# An antibody Fv against a helix-turn-helix regulator

The target is a helix-turn-helix transcriptional regulator from Paenibacillaceae.

Target sequence: MLSKLRQLRLQKGISQTYISKRLGFKHPSGYANIEMGRNRLSFEDAVIVADILGVEVSELQEDKVFFEQKLHVESKTSA

Starting Fv: VH: QVQLVQSGAEVKKPGASVKVSCKASGYTSTKDSVHWVRQAPGQGLEWMGYIYPDNSFTKYNEKFKGKATMTSDTSASTAYMELSSLRSDDTAVYYCARQEYFDDNYTYWGQGTTVTVSS VL: DIVMTQSPSTLSASVGDRVTITCKASQSIGDLLAWYQQKPGKAPKLLISDASSLQSGVPSRFSGSGSGTEFTLTISSLQPDDFATYFCQQQVLLPGTFGQGTKLEIK

The predicted pose of the binder on its target:
């Protein structure tokens, strides 16, 4: 779950359907899956989302935790 | 598959309060939002507010701030709406509707709770 | 705020008629519009999403069209079960605002 992304969207009162359509998805689940962390947010899509939400792209990234933790990390994902 | 069952009809006097419940059964997610919609006699649908049960985020229609309080109990799969300082113009049917996280439609509705405020 | 305006407010028709209900948005909402049916004493039921996508179990005599600011709901051959009030809803902003409703009555 990309909780900061969801929190910003809820605070602005913007539907998932609207963002999904602005990203070029046919169904609201396209954006919803990104917000849940099931699919990655591409940089191109992050720019569009940041613009809709009125924030900088850097405010959408969860990797602040990894930056500050210097990390045991890892990672997972894609694919 | 999801069913929403609301608490029964209420008759109240002015100045009282009422708490309406909305219990979900079937497959549900705490990421879904629960919306409250009112319908005064002979009138259309009026959105009151919503709650996300997983983080308790709420948003109210400005008209109902201070009148309505929305809460949830995720362990019971139940959302609540409390109306305070009831007046005769609060007489209406109150619906809960569930908006699934992956779909912004109001697909599931409760049966409605009639609240009658008589002086 | 996005204001949704329906017309007509009341429509009288007979079984077998073709009826059309319109919904106008105060600003462009693309195709992000839903239609609901409400029978007396019952909760609203979702009929159409995304302006034209029929929900599962909804009879094919219902259809929706439009984009931008003007939308229509059409019932191609009215059945007795279709006498109800119909609402449109925009789905761009939370909360989704409803039109004031169109009551479809038997003539």
């Amino acid at each position: 779950m990309l909780s900061k992304l969801r929190q910003l969207r809820l605070q602005k009162g913007i539907s998932q359907t609207y963002i999904s359509k602005r990203l070029g998805f046919k169904h609201p689940s396209g954006y919803a899956n990104i917000e849940m962390g099931r699919n990655r947010l591409s940089f191109e899509d992050a720019v569009i989302v940041a613009d809709i939400l009125g924030v900088e792209v850097s405010e959408l990234q969860e990797d602040k935790v990894f930056f500050e933790q210097k990390l045991h990390v890892e990672s997972k994902t894609s694919a | 598959q999801v069913q929403l069952v609301q608490s029964g009809a209420e008759v109240k006097k002015p100045g009282a309060s009422v708490k309406v419940s909305c219990k979900a059964s079937g497959y549900t997610s705490t990421k879904d939002s629960v919306h409250w919609v009112r319908q005064a006699p002979g009138q259309g649908l009026e959105w009151m507010g919503y709650i996300y049960p997983d983080n308790s985020f709420t948003k109210y229609n400005e008209k109902f701030k201070g009148k309505a309080t929305m809460t949830s109990d995720t362990s019971a799969s139940t959302a609540y709406m409390e109306l305070s300082s009831l007046r005769s113009d609060d007489t209406a049917v109150y619906y809960c509707a569930r908006q699934e996280y992956f779909d912004d439609n109001y697909t599931y509705w409760g049966q409605g709770t009639t609240v009658t405020v008589s002086s | 705020d996005i204001v949704m305006t329906q017309s007509p407010s009341t429509l009288s028709a007979s079984v077998g008629d073709r009826v059309t209900i319109t919904c106008k948005a105060s600003q462009s909402i693309g195709d992000l519009l839903a239609w609901y049916q409400q029978k007396p004493g019952k909760a609203p039921k979702l009929l159409i999403s995304d302006a034209s996508s029929l929900q599962s179990g909804v009879p094919s005599r219902f259809s929706g069209s439009g984009s931008g600011t003007e939308f229509t709901l059409t019932i191609s051959s009215l059945q007795p079960d279709d006498f109800a009030t119909y609402f449109c809803q925009q789905q761009v902003l939370l909360p989704g605002t409803f039109g004031q409703g169109t009551k479809l009555e038997i003539k």

All structures and binding outcomes here are computed predictions, and none comes from an assay. Numbering is sequential along each chain rather than by an antibody scheme. Binder residues are labelled VH or VL.

The site is largely helical. In the starting model, CDR-H2 meets target Arg6, Leu10 and Gln11, while CDR-H3 sets two aromatic rings against target Ala32 and Met36 and forms hydrogen bonds with target Gln16, Thr17 and Glu35. CDR-L3 follows the target loop from Gly13 to Ser15, and CDR-L1 covers target Thr17, Tyr18 and Lys21.

## The VH tyrosines

Trial 1. For this binder, phenylalanine in place of VH Tyr52 is predicted to hinder binding. This CDR-H2 tyrosine rests against target Arg6 and Leu10. The mutation keeps the ring and removes only the hydroxyl, which suggests that a polar tip is useful beside the arginine. The variant has no reliable pose to confirm this.

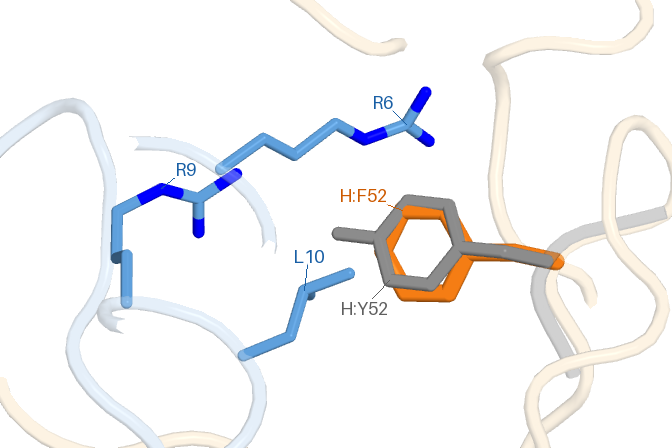
Phenylalanine in place of VH Tyr52, with the old side chain gray, the new one orange and target Arg6, Arg9 and Leu10 blue. In every panel, a dashed line is a polar contact in that particular model; only those that persist from model to model count as bonds in the text.

Trial 2. The variant with glycine in place of VH Tyr52 is predicted to bind less strongly than the working design, which is still the starting Fv. Its placement is uncertain, but glycine has no side chain to cover target Arg6 and Leu10 and may also loosen the loop. Tyrosine stays.

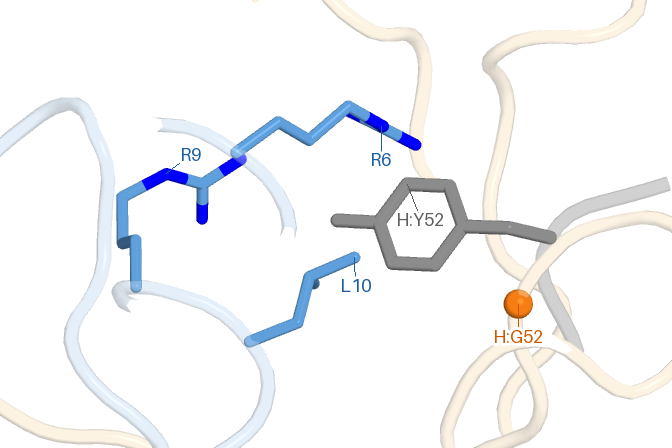
Glycine in place of VH Tyr52, near target Arg6, Arg9 and Leu10.

Trial 3. Phenylalanine in place of VH Tyr101 is expected to make the Fv a looser binder than the working design. This CDR-H3 tyrosine lies against target Gln16, Ala32, Glu35 and Met36 and hydrogen-bonds to the glutamine and glutamate. No dependable pose emerges, so the cause is an inference: the hydroxyl probably serves the polar edge of this patch.

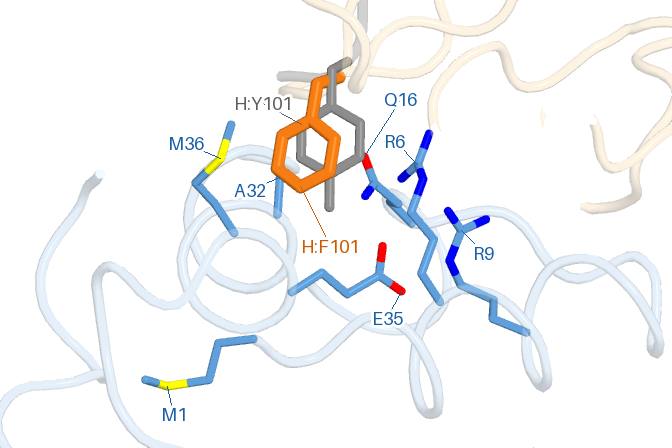
Phenylalanine in place of VH Tyr101, among target residues including Gln16, Ala32, Glu35 and Met36.

## The VL leucines and CDR-H3

Trial 4. Glutamine in place of VL Leu93 hinders predicted binding. The leucine, in CDR-L3, only grazes target Gly13, and the variant cannot be placed with confidence. So slight a contact does not explain the loss.

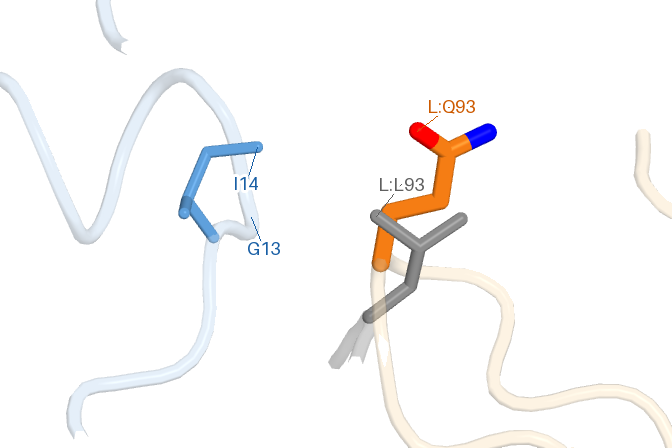
Glutamine in place of VL Leu93, beside target Gly13 and Ile14.

Trial 5. With aspartate in place of VL Leu32, modelled binding is weaker than in the working design. This CDR-L1 leucine nestles against target Thr17, Tyr18 and Lys21. The new contacts are unknown. Although a lysine is nearby, a short carboxylate is probably a poor cover for the nonpolar parts of these residues, and stripping it of water is costly.

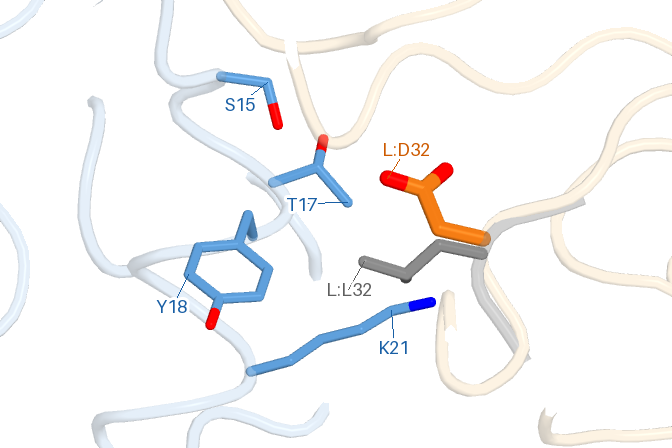
Aspartate in place of VL Leu32, with target Ser15, Thr17, Tyr18 and Lys21.

Trial 6. Asparagine in place of VH Tyr101 is predicted to give a looser binder. Asparagine can form hydrogen bonds, but it is probably too short to reach target Glu35 or cover target Ala32 and Met36 as tyrosine does. The pose is unresolved. Taken with the phenylalanine trial, the result suggests that this position needs a ring and a polar tip together.

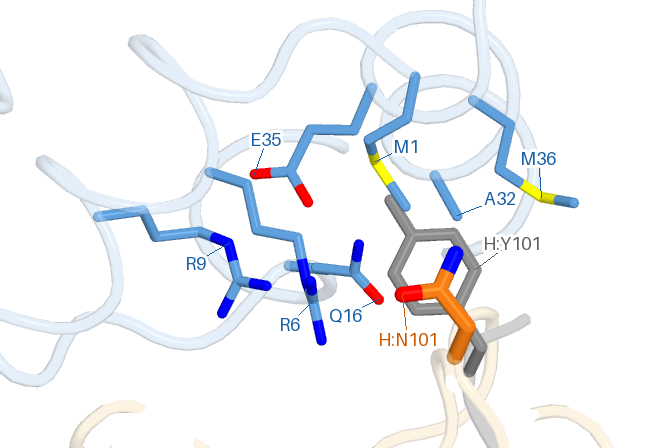
Asparagine in place of VH Tyr101, among target residues including Gln16, Ala32, Glu35 and Met36.

Trial 7. For this binder, isoleucine in place of VL Leu93 is computed to be binding-neutral. Leucine brushes target Gly13, and whether isoleucine does so is unclear without a trustworthy pose. Since an isomer is tolerated and glutamine is not, hydrophobic character may matter to the loop itself. The working design keeps leucine.

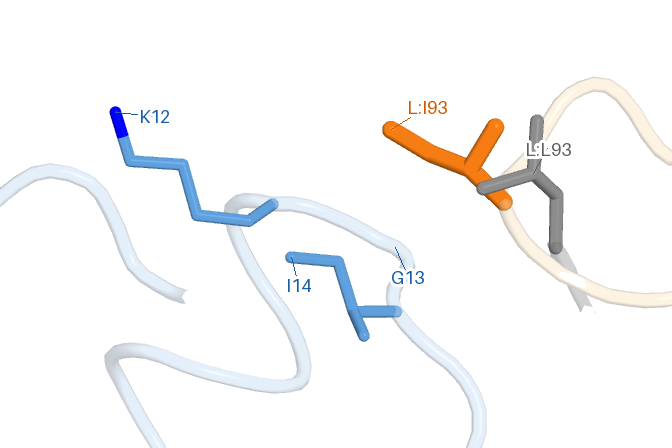
Isoleucine in place of VL Leu93, near target Lys12, Gly13 and Ile14.

Trial 8. The variant with tryptophan in place of VL Leu32 is predicted to bind less strongly than the working design. It has no settled position on the target. The indole may be too bulky for the space that leucine fills against target Thr17, Tyr18 and Lys21, so hydrophobicity alone does not seem sufficient.

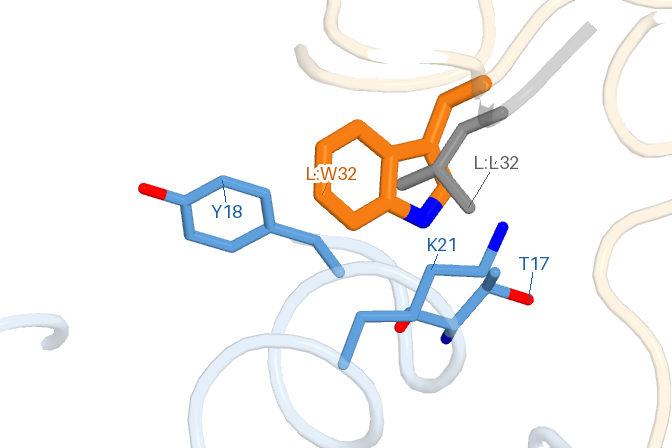
Tryptophan in place of VL Leu32, with target Thr17, Tyr18 and Lys21.

## The VL loops along target Gly13 to Lys21

Trial 9. Phenylalanine in place of VL Pro95 is expected to make the Fv a tighter binder. The proline has no consistent contact with the target, whereas the new CDR-L3 residue lies against target Gly13, where the lack of a side chain leaves the backbone accessible.

Elsewhere, VH Tyr50 gains a hydrogen bond to the backbone of target Leu10, VH Tyr101 meets target Arg6, and VH Asp104 meets target Ser15. The benefit may therefore come partly from a small reseating of the whole Fv. The mutation enters the working design.

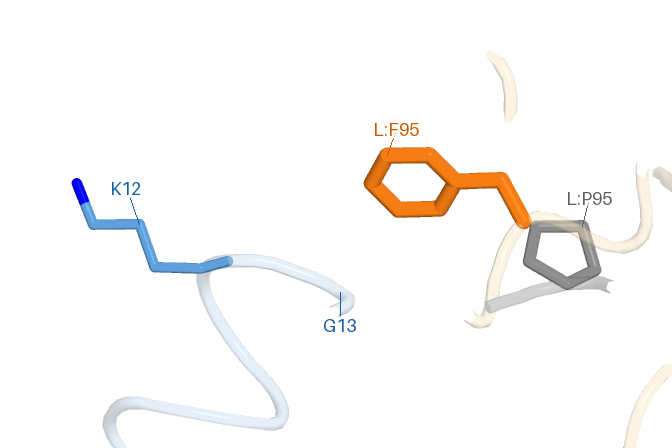
Phenylalanine in place of VL Pro95, beside target Lys12 and Gly13.

Trial 10. Isoleucine in place of VL Gly30 helps predicted binding. Glycine makes no lasting contact from this CDR-L1 position, while isoleucine reaches target Tyr18. Burying a branched hydrocarbon against that aromatic residue plausibly outweighs the packing lost between VH Tyr101 and target Arg6, and between VH Asp104 and target Gln16. The mutation is carried forward with VL Phe95.

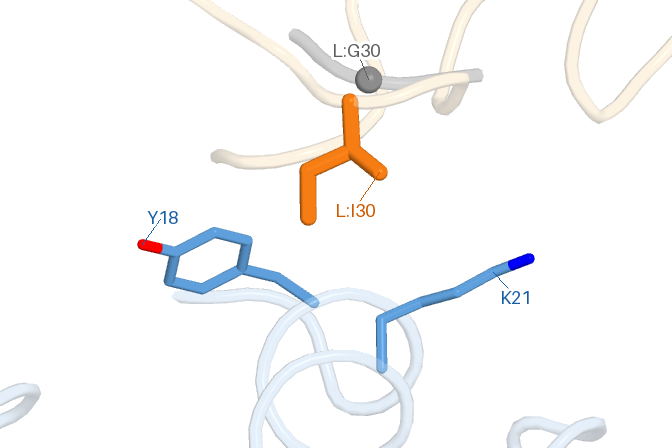
Isoleucine in place of VL Gly30, with target Tyr18 and Lys21.

Trial 11. With isoleucine in place of VL Val92, the Fv is modelled to bind less strongly than the working design. Both residues hydrogen-bond through their backbone to target Ser15 and lean on target Tyr18. These unchanged contacts do not account for the loss, though the extra carbon may crowd CDR-L3. Valine stays.

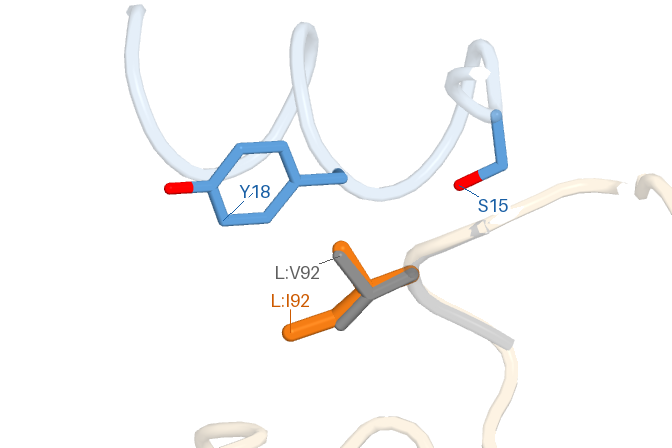
Isoleucine in place of VL Val92, near target Ser15 and Tyr18, with the old binder laid onto the new pose.

Trial 12. Histidine in place of VL Leu94 is predicted to make a looser binder. The backbone hydrogen bond and packing with target Gly13 survive, but the packing against target Ile14 and Ser15 disappears. The flat, more polar imidazole apparently fits this loop less well than leucine. A new contact between VL Ile30 and target Lys21 does not compensate, and the mutation is dropped.

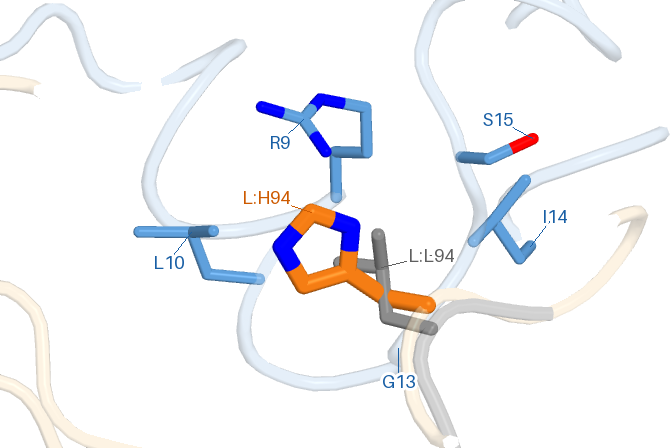
Histidine in place of VL Leu94, with target Arg9, Leu10, Gly13, Ile14 and Ser15.

Trial 13. Aspartate in place of VL Leu32, now alongside VL Ile30 and Phe95, is predicted to hinder binding severely. Leucine still covers target Thr17, Tyr18 and Lys21 in the working design, and the variant again lacks a credible pose. The added packing nearby evidently cannot stand in for this leucine, which is retained.

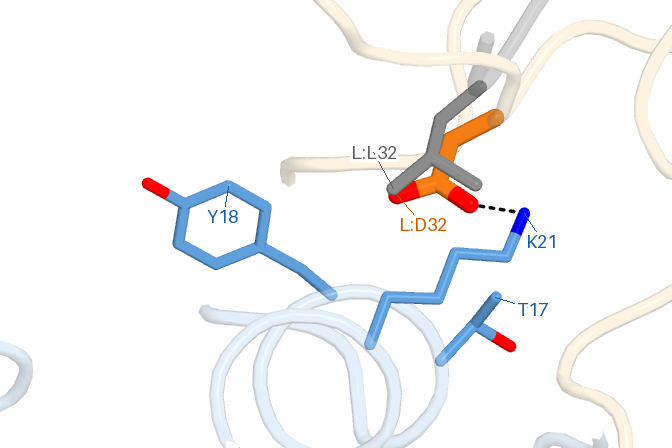
Aspartate in place of VL Leu32, beside target Thr17, Tyr18 and Lys21.

## CDR-H3 and the neighbouring VL loops

Trial 14. The variant with asparagine in place of VH Asp103 is predicted to bind more strongly than the working design. Aspartate has no stable target contact, and asparagine only skims target Gln16 and Thr17. However, the backbones of VH Tyr101 and Phe102 both gain hydrogen bonds to target Gln16. Removing a negative charge next to VH Asp104 may let CDR-H3 settle into a better shape. The mutation joins the working design.

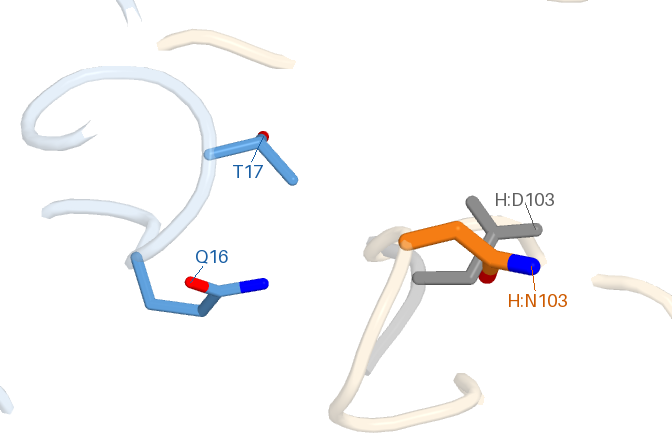
Asparagine in place of VH Asp103, near target Gln16 and Thr17.

Trial 15. Leucine in place of VL Ile30 is expected to make the binder neither tighter nor looser. Isoleucine by now touches both target Tyr18 and Lys21, and leucine does the same. Hydrophobic bulk seems to matter here more than where the side chain branches. Isoleucine stays.

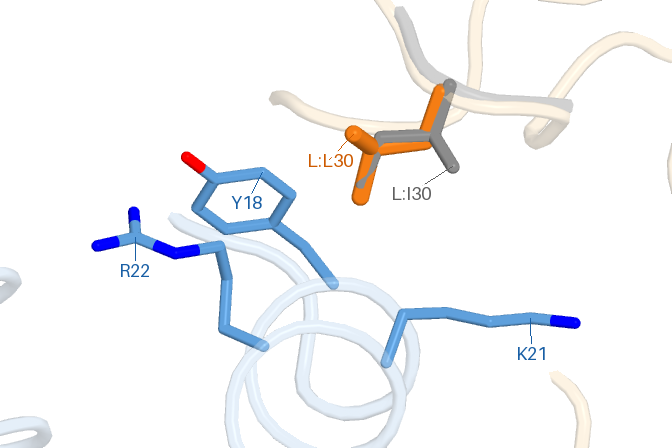
Leucine in place of VL Ile30, with target Tyr18, Lys21 and Arg22.

Trial 16. For this binder, leucine in place of VL Gln91 is neutral for predicted binding. This CDR-L3 position hydrogen-bonds to target Ser15 through its backbone both before and after, which probably explains why the side chain can change. Glutamine is kept.

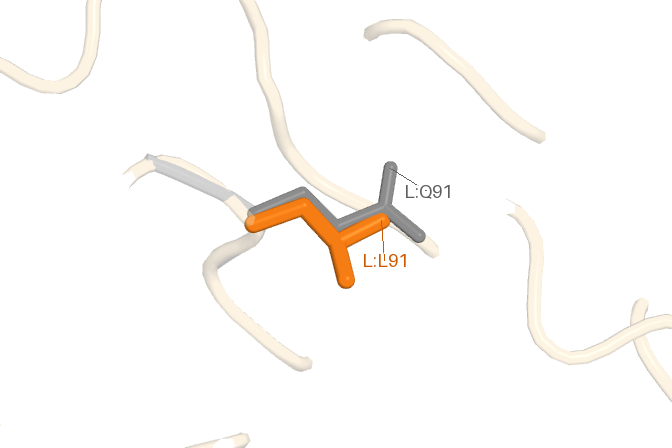
Leucine in place of VL Gln91, with no target residue close enough to be drawn.

Trial 17. With methionine in place of VH Phe102, the Fv is computed to bind about as strongly as the working design. Methionine preserves the backbone hydrogen bond to target Gln16 and the packing against target Ser29, Ala32 and Met36. A flexible nonpolar chain appears to cover this helix as well as a ring does. Phenylalanine remains.

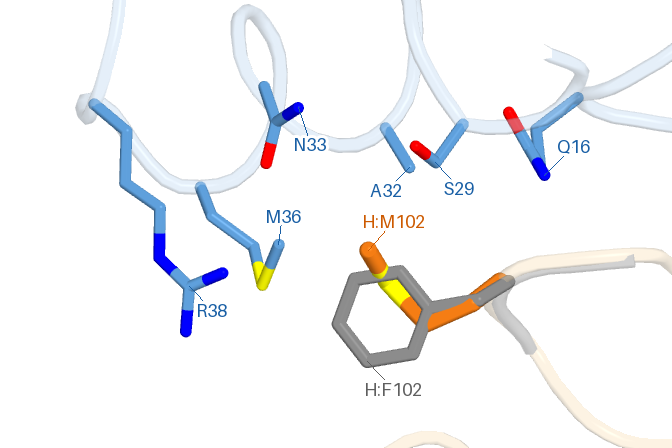
Methionine in place of VH Phe102, among target residues including Gln16, Ser29, Ala32 and Met36.

## The whole interface

The best design carries phenylalanine in place of VL Pro95, isoleucine in place of VL Gly30 and asparagine in place of VH Asp103. Its predicted binding is far better than that of the starting Fv, and its interface is modelled with confidence.

Final Fv: VH: QVQLVQSGAEVKKPGASVKVSCKASGYTSTKDSVHWVRQAPGQGLEWMGYIYPDNSFTKYNEKFKGKATMTSDTSASTAYMELSSLRSDDTAVYYCARQEYFNDNYTYWGQGTTVTVSS VL: DIVMTQSPSTLSASVGDRVTITCKASQSIIDLLAWYQQKPGKAPKLLISDASSLQSGVPSRFSGSGSGTEFTLTISSLQPDDFATYFCQQQVLLFGTFGQGTKLEIK

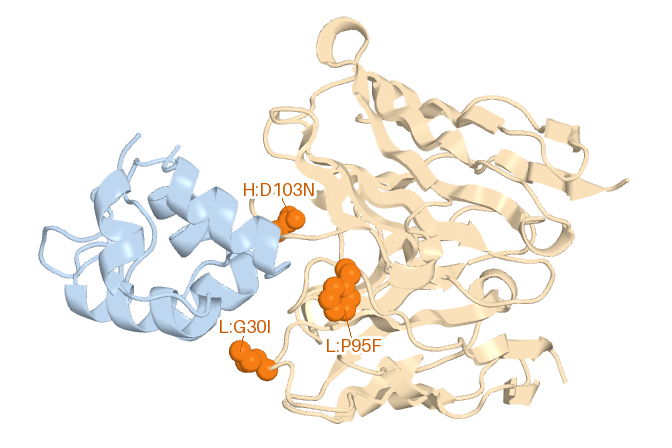
The final complex, with the target pale blue, the binder pale orange and the side chains that differ from the start as orange spheres.

On VH, the predictions favor tyrosine at position 52, against target Leu10, and at position 101, where it packs against target Ala32 and Met36 and hydrogen-bonds to target Glu35. VH position 102 takes a large nonpolar residue, either phenylalanine or methionine, and position 103 does better with neutral asparagine than with aspartate. The model also has VH Asp104 hydrogen-bonded to target Gln16 and Thr17, and salt bridges from VH Asp54 to target Arg6 and from VL Asp31 to target Lys21, although no trial tests these.

On VL, the predictions favor leucine at position 32, isoleucine or leucine at 30 and valine at 92, all gathered around target Tyr18. CDR-L3 holds the target's Gly13 to Ser15 loop through backbone hydrogen bonds, supported by leucine at VL 94 and phenylalanine at VL 95.

The changes to avoid are removing the hydroxyl or ring from VH Tyr52 or Tyr101, putting a negative charge or a bulky ring at VL 32, enlarging VL 92, and making VL 93 or 94 polar. Overall, the predictions favor keeping the established contacts and building on nearby loop positions that do not yet engage the target.